# Mutating a nanobody against ribosomal protein uL22

The target was large ribosomal subunit protein uL22: MQAKAVARTVRIAPRKARLVMDLIRGKQVGEAVSILNLTPRAASPIIEKVLKSAIANAEHNYEMDANNLVISQAFVDEGPTLKRFRPRAMGRASQINKRTSHITIVVSEKKEG

The starting nanobody, numbered sequentially along its chain, was: QVQLVETGGGLVQPGGSLRLSCTASGFLFNLYNMNWVRQAPGKGLEWLSGIKYDGSETSYADSVKGRFTISRDNAKNTLYLQMNSLQPDDTAVYFCARASILSDGSSLSGLVYWGQGTQVTVSS

Computed backbone of the complex, before any changes:
Amino acid sequence: MQAKAVARTVRIAPRKARLVMDLIRGKQVGEAVSILNLTPRAASPIIEKVLKSAIANAEHNYEMDANNLVISQAFVDEGPTLKRFRPRAMGRASQINKRTSHITIVVSEKKEG
Amino acid sequence: QVQLVETGGGLVQPGGSLRLSCTASGFLFNLYNMNWVRQAPGKGLEWLSGIKYDGSETSYADSVKGRFTISRDNAKNTLYLQMNSLQPDDTAVYFCARASILSDGSSLSGLVYWGQGTQVTVSS
């Protein structure tokens, strides 16, 4: 039994998001939250929110015990590149490309060691 | 399973003090905001106080501000409520309640798990 949360089109470059996701993959959820709180990266609070959503899903939808939850999958897919235009003098604009990510966290009950 | 057990209630004279404790088990206590709520006889639920999961922020209902102090000891999985200057209208059953992990507010909404309560009676 497992629970999942997904954040789509997050304005964090996939490589930057993966660095933080690598720190928490396989950890117990309590340890993962502690790691995220101590990791001073832009992706950390976003990933923490996704993790907490997965925990909420586990508790609400499947009645899982949060004491036994581990992060069984944690991965980042590349999202669409968002095109933005910055106004310039004389009515011109320049295009700015913003990379996005789809962040997926799956939590599962730890069975036995 | 989530368990919250309140202790420390009892009979106290007006102007007196009590310290309530709530021992938590079955969940990672340090991930959740915690709250105290009371229900006076024949009345509805009244939110009293909340404390952030790490203890860094506290909030109080106006009715108890200055008299009650919420605290937590995450190493002991215990939530506390120090109640000073108690008056007869503080007589109620006092509940410890755990917020949803997604909750960011101090209110009755989002309180998912509750203890069985401890009776506080303030009388001469």
């Amino acid at each position: 039994m497992q629970a999942k949360a997904v954040a789509r089109t997050v304005r964090i470059a996939p490589r930057k998001a993966r660095l933080v996701m690598d720190l928490i993959r396989g950890k117990q959820v309590g340890e993962a939250v502690s790691i995220l709180n101590l990791t001073p990266r832009a992706a950390s609070p976003i990933i923490e929110k996704v993790l907490k959503s997965a925990i909420a899903n586990a508790e609400h939808n499947y009645e899982m015990d949060a004491n036994n939850l581990v992060i069984s999958q944690a991965f980042v897919d590349e999202g669409p590149t968002l095109k933005r235009f910055r106004p310039r003098a004389m009515g011109r604009a320049s295009q700015i490309n913003k990379r996005t990510s789809h962040i997926t966290i799956v939590v599962s009950e730890k069975k036995e060691g | 399973q989530v368990q919250l057990v309140e202790t420390g209630g009892g009979l106290v004279q007006p102007g007196g003090s009590l310290r309530l404790s709530c021992t938590a088990s079955g969940f990672l206590f340090n991930l959740y905001n915690m709250n105290w709520v009371r229900q006076a006889p024949g009345k509805g639920l009244e939110w009293l106080s909340g404390i952030k999961y790490d203890g860094s922020e506290t909030s109080y209902a106006d009715s108890v501000k200055g008299r009650f102090t919420i605290s937590r000891d995450n190493a002991k999985n215990t939530l506390y409520l120090q109640m000073n200057s108690l008056q007869p209208d503080d007589t109620a059953v006092y509940f410890c309640a755990r917020a949803s992990i997604l909750s960011d507010g101090s209110s009755l909404s989002g309180l998912v798990y509750w203890g069985q309560g401890t009776q506080v009676t303030v009388s001469s």

All structures and effects of mutations described here came from computational prediction, not from measurement.

## 1. F27N and I101Y

F27N in the binder's CDR1 and I101Y in its CDR3 were together predicted to disfavor binding. The first exchanged an aromatic ring for a small amide, and the second a branched hydrocarbon for a bulky phenol. Neither this candidate nor the starting design could be placed reliably on the target, so no contacts explained the result.

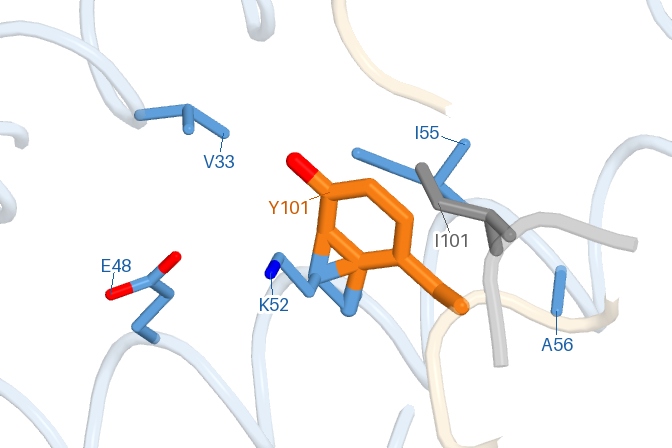
Binder mutation I101Y, with the old side chain in gray, the new one in orange, and target residues V33, E48, K52, I55 and A56 in blue. Here and below, any dashes link polar atoms that lie close in one sampled model; only those that persist from model to model count as bonds in the text.

## 2. L28N and L108I

With L28N in CDR1 and L108I in CDR3, the modelled binder engaged the target worse than the starting design did. One leucine became polar, while the other only changed its branching. The binding geometry remained uncertain, leaving the cause open, and both mutations were dropped.

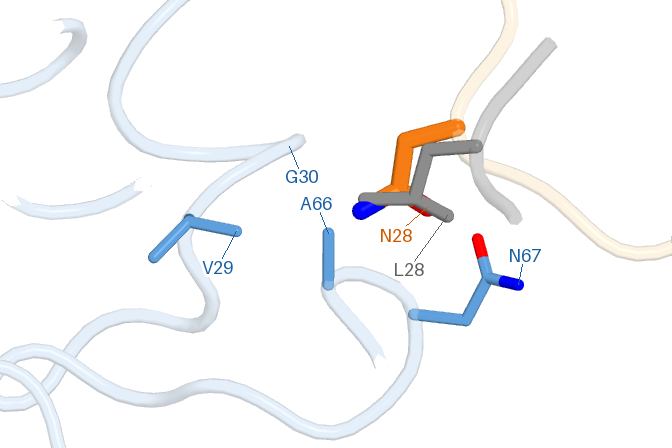
Binder mutation L28N with target residues V29, G30, A66 and N67.

## 3. Y32R

For Y32R in CDR1, predicted binding was lower. A flexible, positively charged side chain apparently served less well than tyrosine, although there was no dependable pose to show why. The starting design remained the best design so far.

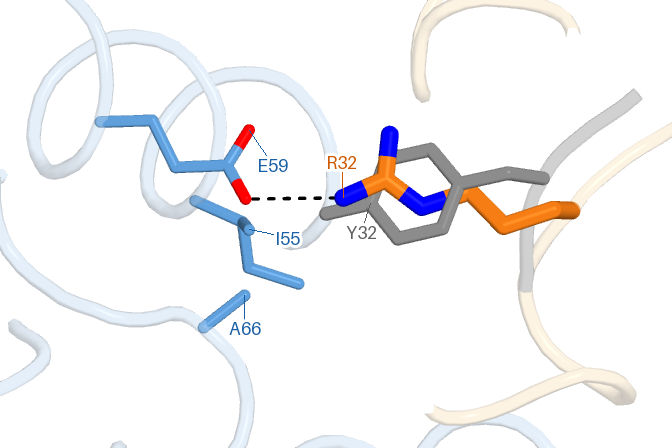
Binder mutation Y32R with target residues I55, E59 and A66.

## 4. L31I and D54N

With L31I in CDR1 and D54N in CDR2, the binder's predicted hold on the target tightened. A credible pose emerged, in which binder I31 rested against target V33 and binder N54 formed a hydrogen bond with target N37.

Isoleucine branches closer to the backbone than leucine and may have fitted the valine better. Asparagine removed a negative charge and, unlike aspartate, could donate a hydrogen bond. Either could have accounted for the gain, and both were carried forward.

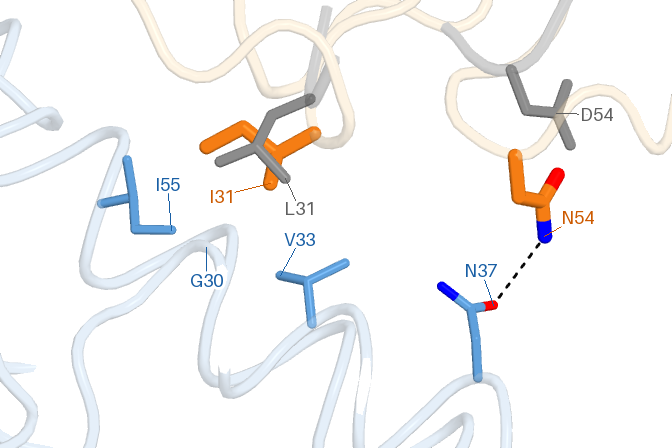
Binder mutations L31I and D54N with target residues G30, V33, N37 and I55.

## 5. I31L and L102I

Versus the best design so far, the candidate with I31L in CDR1 and L102I in CDR3 was predicted to bind worse. Binder I31 had lain against target V33, and binder L102 against target K52 and A56, but the pose now became uncertain. Both swaps preserved size and hydrophobicity, suggesting that shape mattered at one or both positions. Neither was kept.

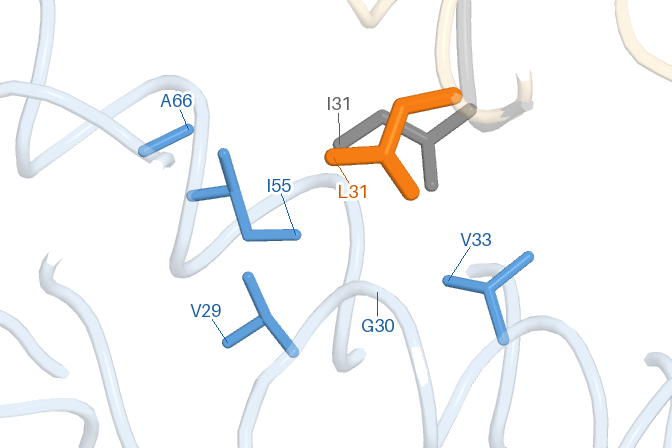
Binder mutation I31L with target residues V29, G30, V33, I55 and A66.

## 6. F27S and Y53L

F27S in CDR1 and Y53L in CDR2 disfavored binding in the prediction. Binder F27 had only grazed target N67, whereas binder Y53 had nestled among target V33, N37, E48 and K52, hydrogen bonding to N37 and E48. The candidate had no reliable placement and was discarded. Losing the tyrosine seemed the likelier cause, though the two effects were not separated.

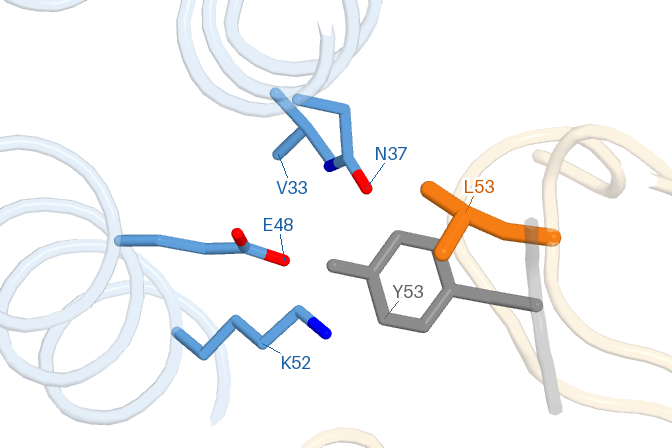
Binder mutation Y53L with target residues V33, N37, E48 and K52.

## 7. Y53F

With Y53F in place, the target was predicted to be engaged about as well as by the best design so far. The CDR2 ring still met target V33, E48 and K52, but without its hydroxyl it lost the hydrogen bonds to N37 and E48. It also lost its packing against target N37, which binder N54 picked up.

This suggested that the ring mattered more than the hydroxyl, or that its neighbor compensated. The binder retained Y53.

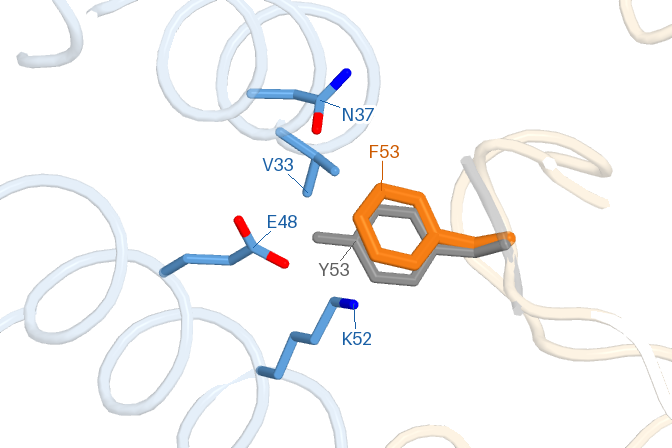
Binder mutation Y53F with target residues V33, N37, E48 and K52.

## 8. N30H

For N30H in CDR1, computed binding was higher. Binder N30 had formed a hydrogen bond with target S34. Histidine preserved that bond, settled against target G30 and added a hydrogen bond to its backbone.

Glycine's lack of a side chain leaves the helix backbone accessible, which plausibly suited a flat ring able both to pack and to hydrogen bond. N30H was carried forward.

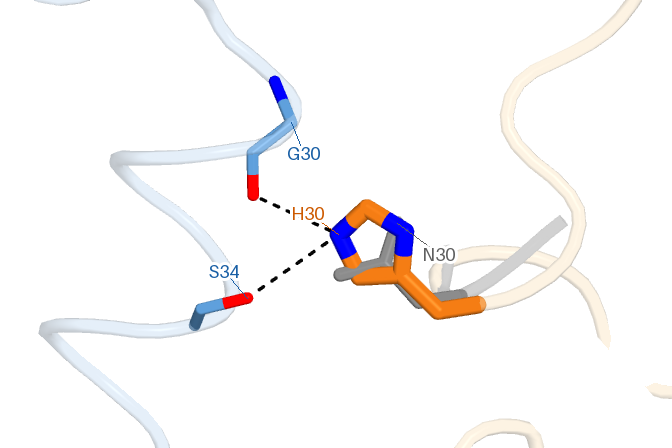
Binder mutation N30H with target residues G30 and S34.

## 9. I31K and I101Q

With I31K in CDR1 and I101Q in CDR3, the binder's predicted hold loosened sharply. Binder I31 had contacted target V33, and binder I101 had sat against target K52, I55 and A56. Afterward, no trustworthy pose remained. Burying a charge or an amide against these largely nonpolar surfaces would probably cost favorable interactions with water. The pair was rejected, with each mutation's share of the loss unknown.

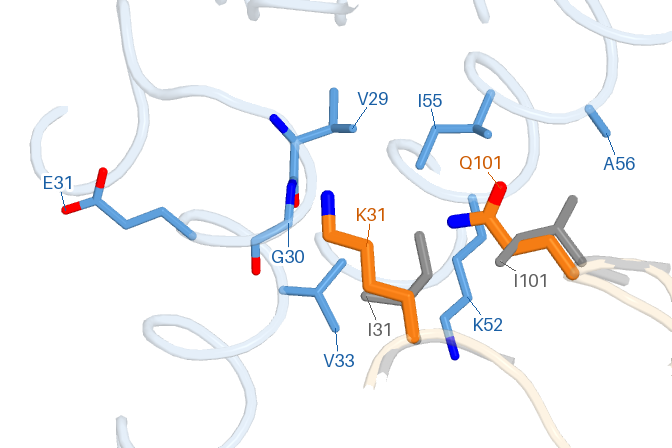
Binder mutations I101Q and I31K, laid onto the earlier design's pose, with target residues V29, G30, E31, V33, K52, I55 and A56.

## 10. S100A and G105F

Versus the best design so far, the candidate with S100A and G105F in CDR3 was predicted to bind better. Neither position touched the target consistently, before or after. Elsewhere, however, binder I31 gained a backbone hydrogen bond with target K52, and binder L102 came to rest against target S53.

The effect therefore looked indirect. Removing a hydroxyl or replacing a flexible glycine might have favored a better-fitting loop shape, but neither mutation could be credited alone. Both were carried forward.

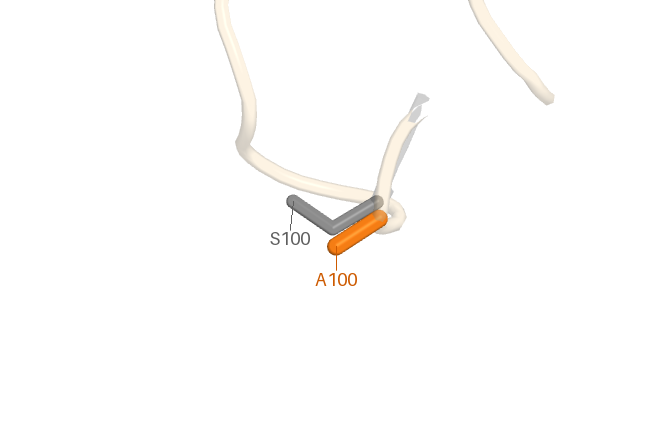
Binder mutation S100A, with no target residue close enough to be drawn.

## 11. I31L and L108F

I31L in CDR1 and L108F in CDR3 were predicted to disfavor binding strongly. Binder I31 had provided packing against target V33 and a backbone hydrogen bond with target K52, while binder L108 had made no lasting contact. The candidate could not be positioned with confidence and was dropped.

Leucine at binder position 31 again coincided with an uncertain pose. That pointed to a preference for isoleucine, although the added phenylalanine might also have disturbed CDR3.

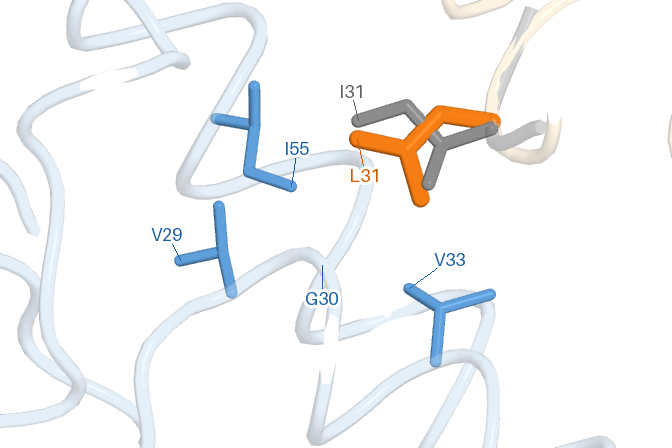
Binder mutation I31L with target residues V29, G30, V33 and I55.

## 12. L108M

With L108M in CDR3, the modelled binder engaged the target about as well as the best design so far. Neither leucine nor methionine made persistent contact with the target, which probably left room for a similarly sized hydrophobic replacement. The leucine stayed.

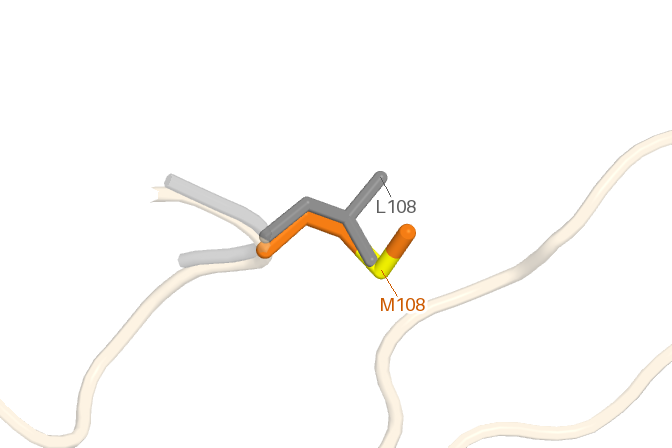
Binder mutation L108M, with no target residue near enough to show.

## 13. S103A

For S103A in CDR3, predicted binding was roughly steady. The position had no consistent partner on the target as serine or as alanine, so its hydroxyl appeared dispensable. The mutation was not adopted.

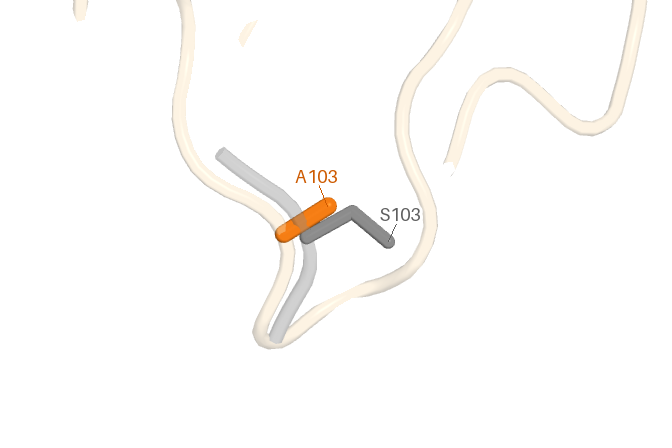
Binder mutation S103A, with no target residue within drawing range.

## 14. L102V

With L102V in CDR3, the binder's computed hold loosened. Leucine had spanned target K52, S53 and A56, whereas valine reached only K52 and A56. Since both side chains are hydrophobic, the loss probably reflected valine's shorter reach along the helix. The binder kept L102.

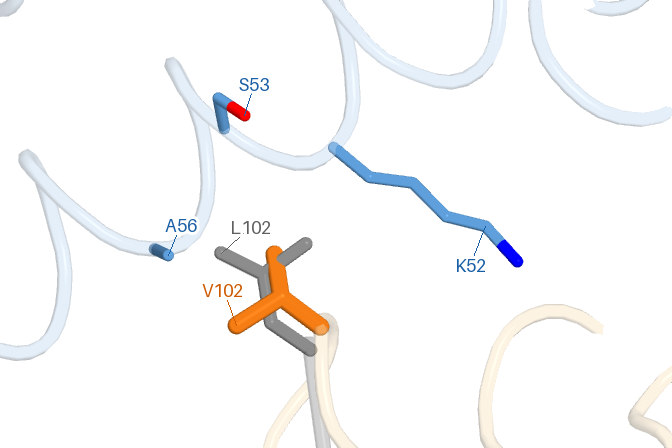
Binder mutation L102V with target residues K52, S53 and A56.

## 15. F27H and Y53H

Versus the best design so far, the candidate with F27H in CDR1 and Y53H in CDR2 was predicted to bind far worse. Binder position 27 still only brushed target N67. Binder H53 formed a hydrogen bond with target K52, but gave up tyrosine's broad packing and its hydrogen bonds to target N37 and E48.

Binder G26 also lost its backbone hydrogen bond with target N67, and binder N54 its bond with target N37. The smaller, more polar ring at position 53 may have filled the site poorly, though F27H could have contributed. Both were discarded.

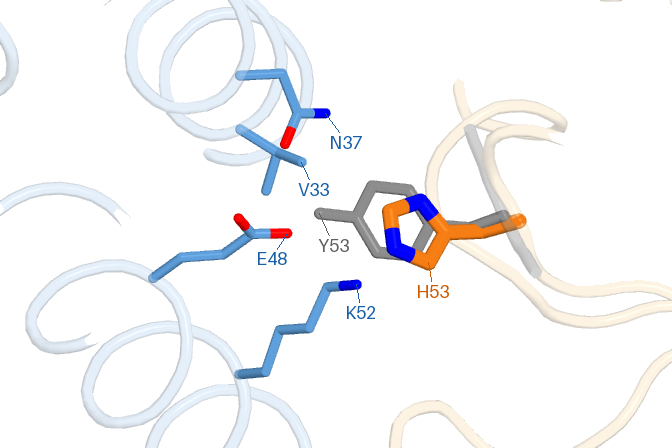
Binder mutation Y53H with target residues V33, N37, E48 and K52.

## 16. Y53K

Y53K in CDR2 strongly disfavored predicted binding. Tyrosine's contacts with target V33, N37, E48 and K52 gave way to an unresolved pose. Lysine could in principle have paired with target E48, but it lacked a broad ring and would have brought positive charge near target K52. Given the tolerance of phenylalanine, the site appeared to prefer a large aromatic side chain, and Y53 stayed.

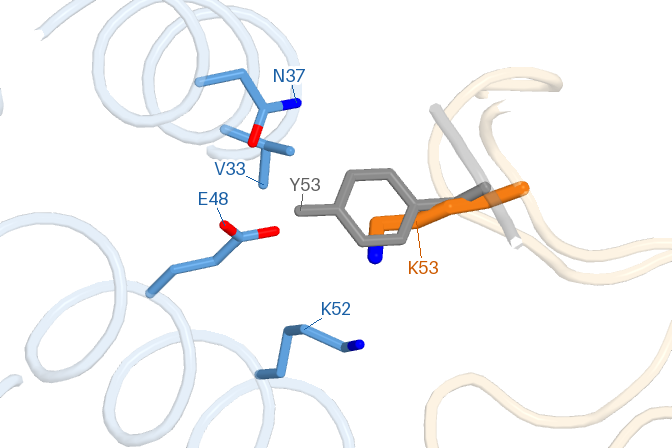
Binder mutation Y53K with target residues V33, N37, E48 and K52.

## 17. I101K

For I101K in CDR3, predicted binding was far lower. Isoleucine had covered target K52, I55 and A56, while the lysine candidate had no convincing placement. This single mutation showed that the position mattered on its own, probably because a positive charge was ill suited to a nonpolar patch beside another lysine. It was rejected.

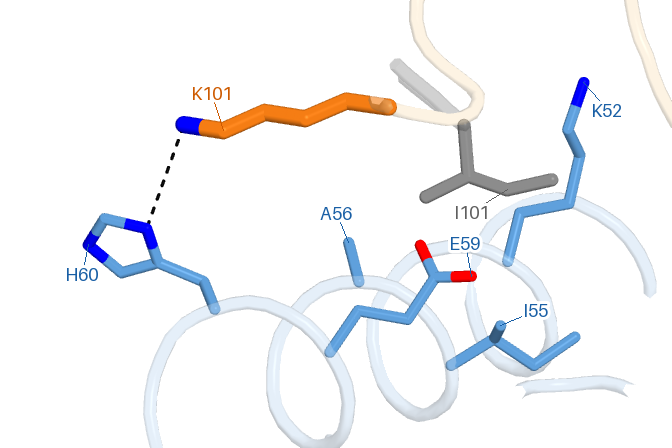
Binder mutation I101K with target residues K52, I55, A56, E59 and H60.

## 18. F27Q and I101Y

With F27Q in CDR1 and I101Y in CDR3, computed binding was much lower. Binder F27 had lightly touched target N67, and binder I101 had fitted against target K52, I55 and A56, but no reliable pose survived. Tyrosine may have been too bulky for that patch, although a cost from F27Q could not be excluded. Neither was kept.

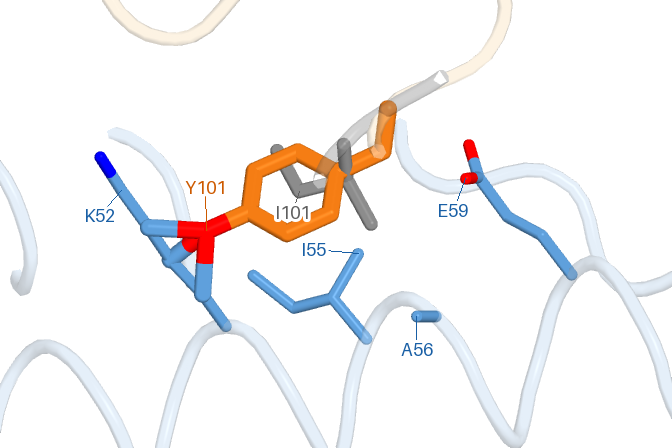
Binder mutation I101Y with target residues K52, I55, A56 and E59.

## The final design and the target's preferences

Candidate 10 was the best overall, carrying N30H, L31I, D54N, S100A and G105F. It was predicted to bind far better than the starting design, with moderate confidence in the modelled interface.

Its sequence was: QVQLVETGGGLVQPGGSLRLSCTASGFLFHIYNMNWVRQAPGKGLEWLSGIKYNGSETSYADSVKGRFTISRDNAKNTLYLQMNSLQPDDTAVYFCARAAILSDFSSLSGLVYWGQGTQVTVSS

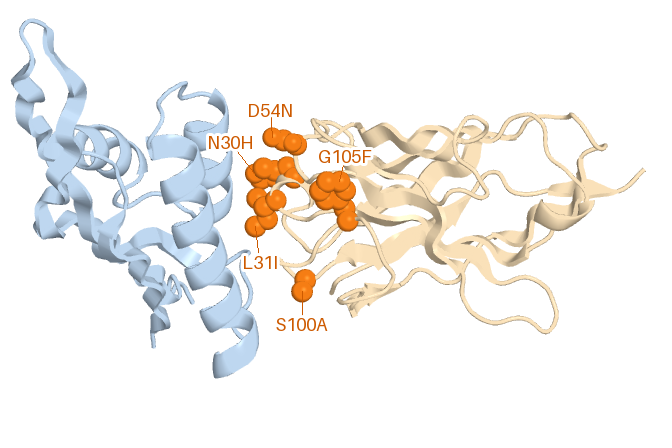
The whole final complex, with the target in pale blue, the binder in pale orange and the side chains that differ from the start as orange spheres.

The predictions favored closely fitting aliphatic side chains against the target's helices: binder I31 on target V33, binder I101 on target K52, I55 and A56, and binder L102 reaching across target K52, S53 and A56. Binder position 53 called for a large aromatic ring, either tyrosine or phenylalanine.

Polar contacts surrounded this core, with binder H30 bonding to target G30 and S34, binder N54 to target N37, and binder Y32 to target E59. At a target loop, binder L28 lay against A66 and N67, and binder G26 made a backbone hydrogen bond with the latter. The binder's A100 and F105, as a pair, appeared to help indirectly.

The predictions argued against lysine at binder position 53 or 101, arginine at 32 and the shorter valine at 102. Less directly, paired mutations cautioned against leucine or lysine at 31, leucine or histidine at 53, and glutamine or tyrosine at 101.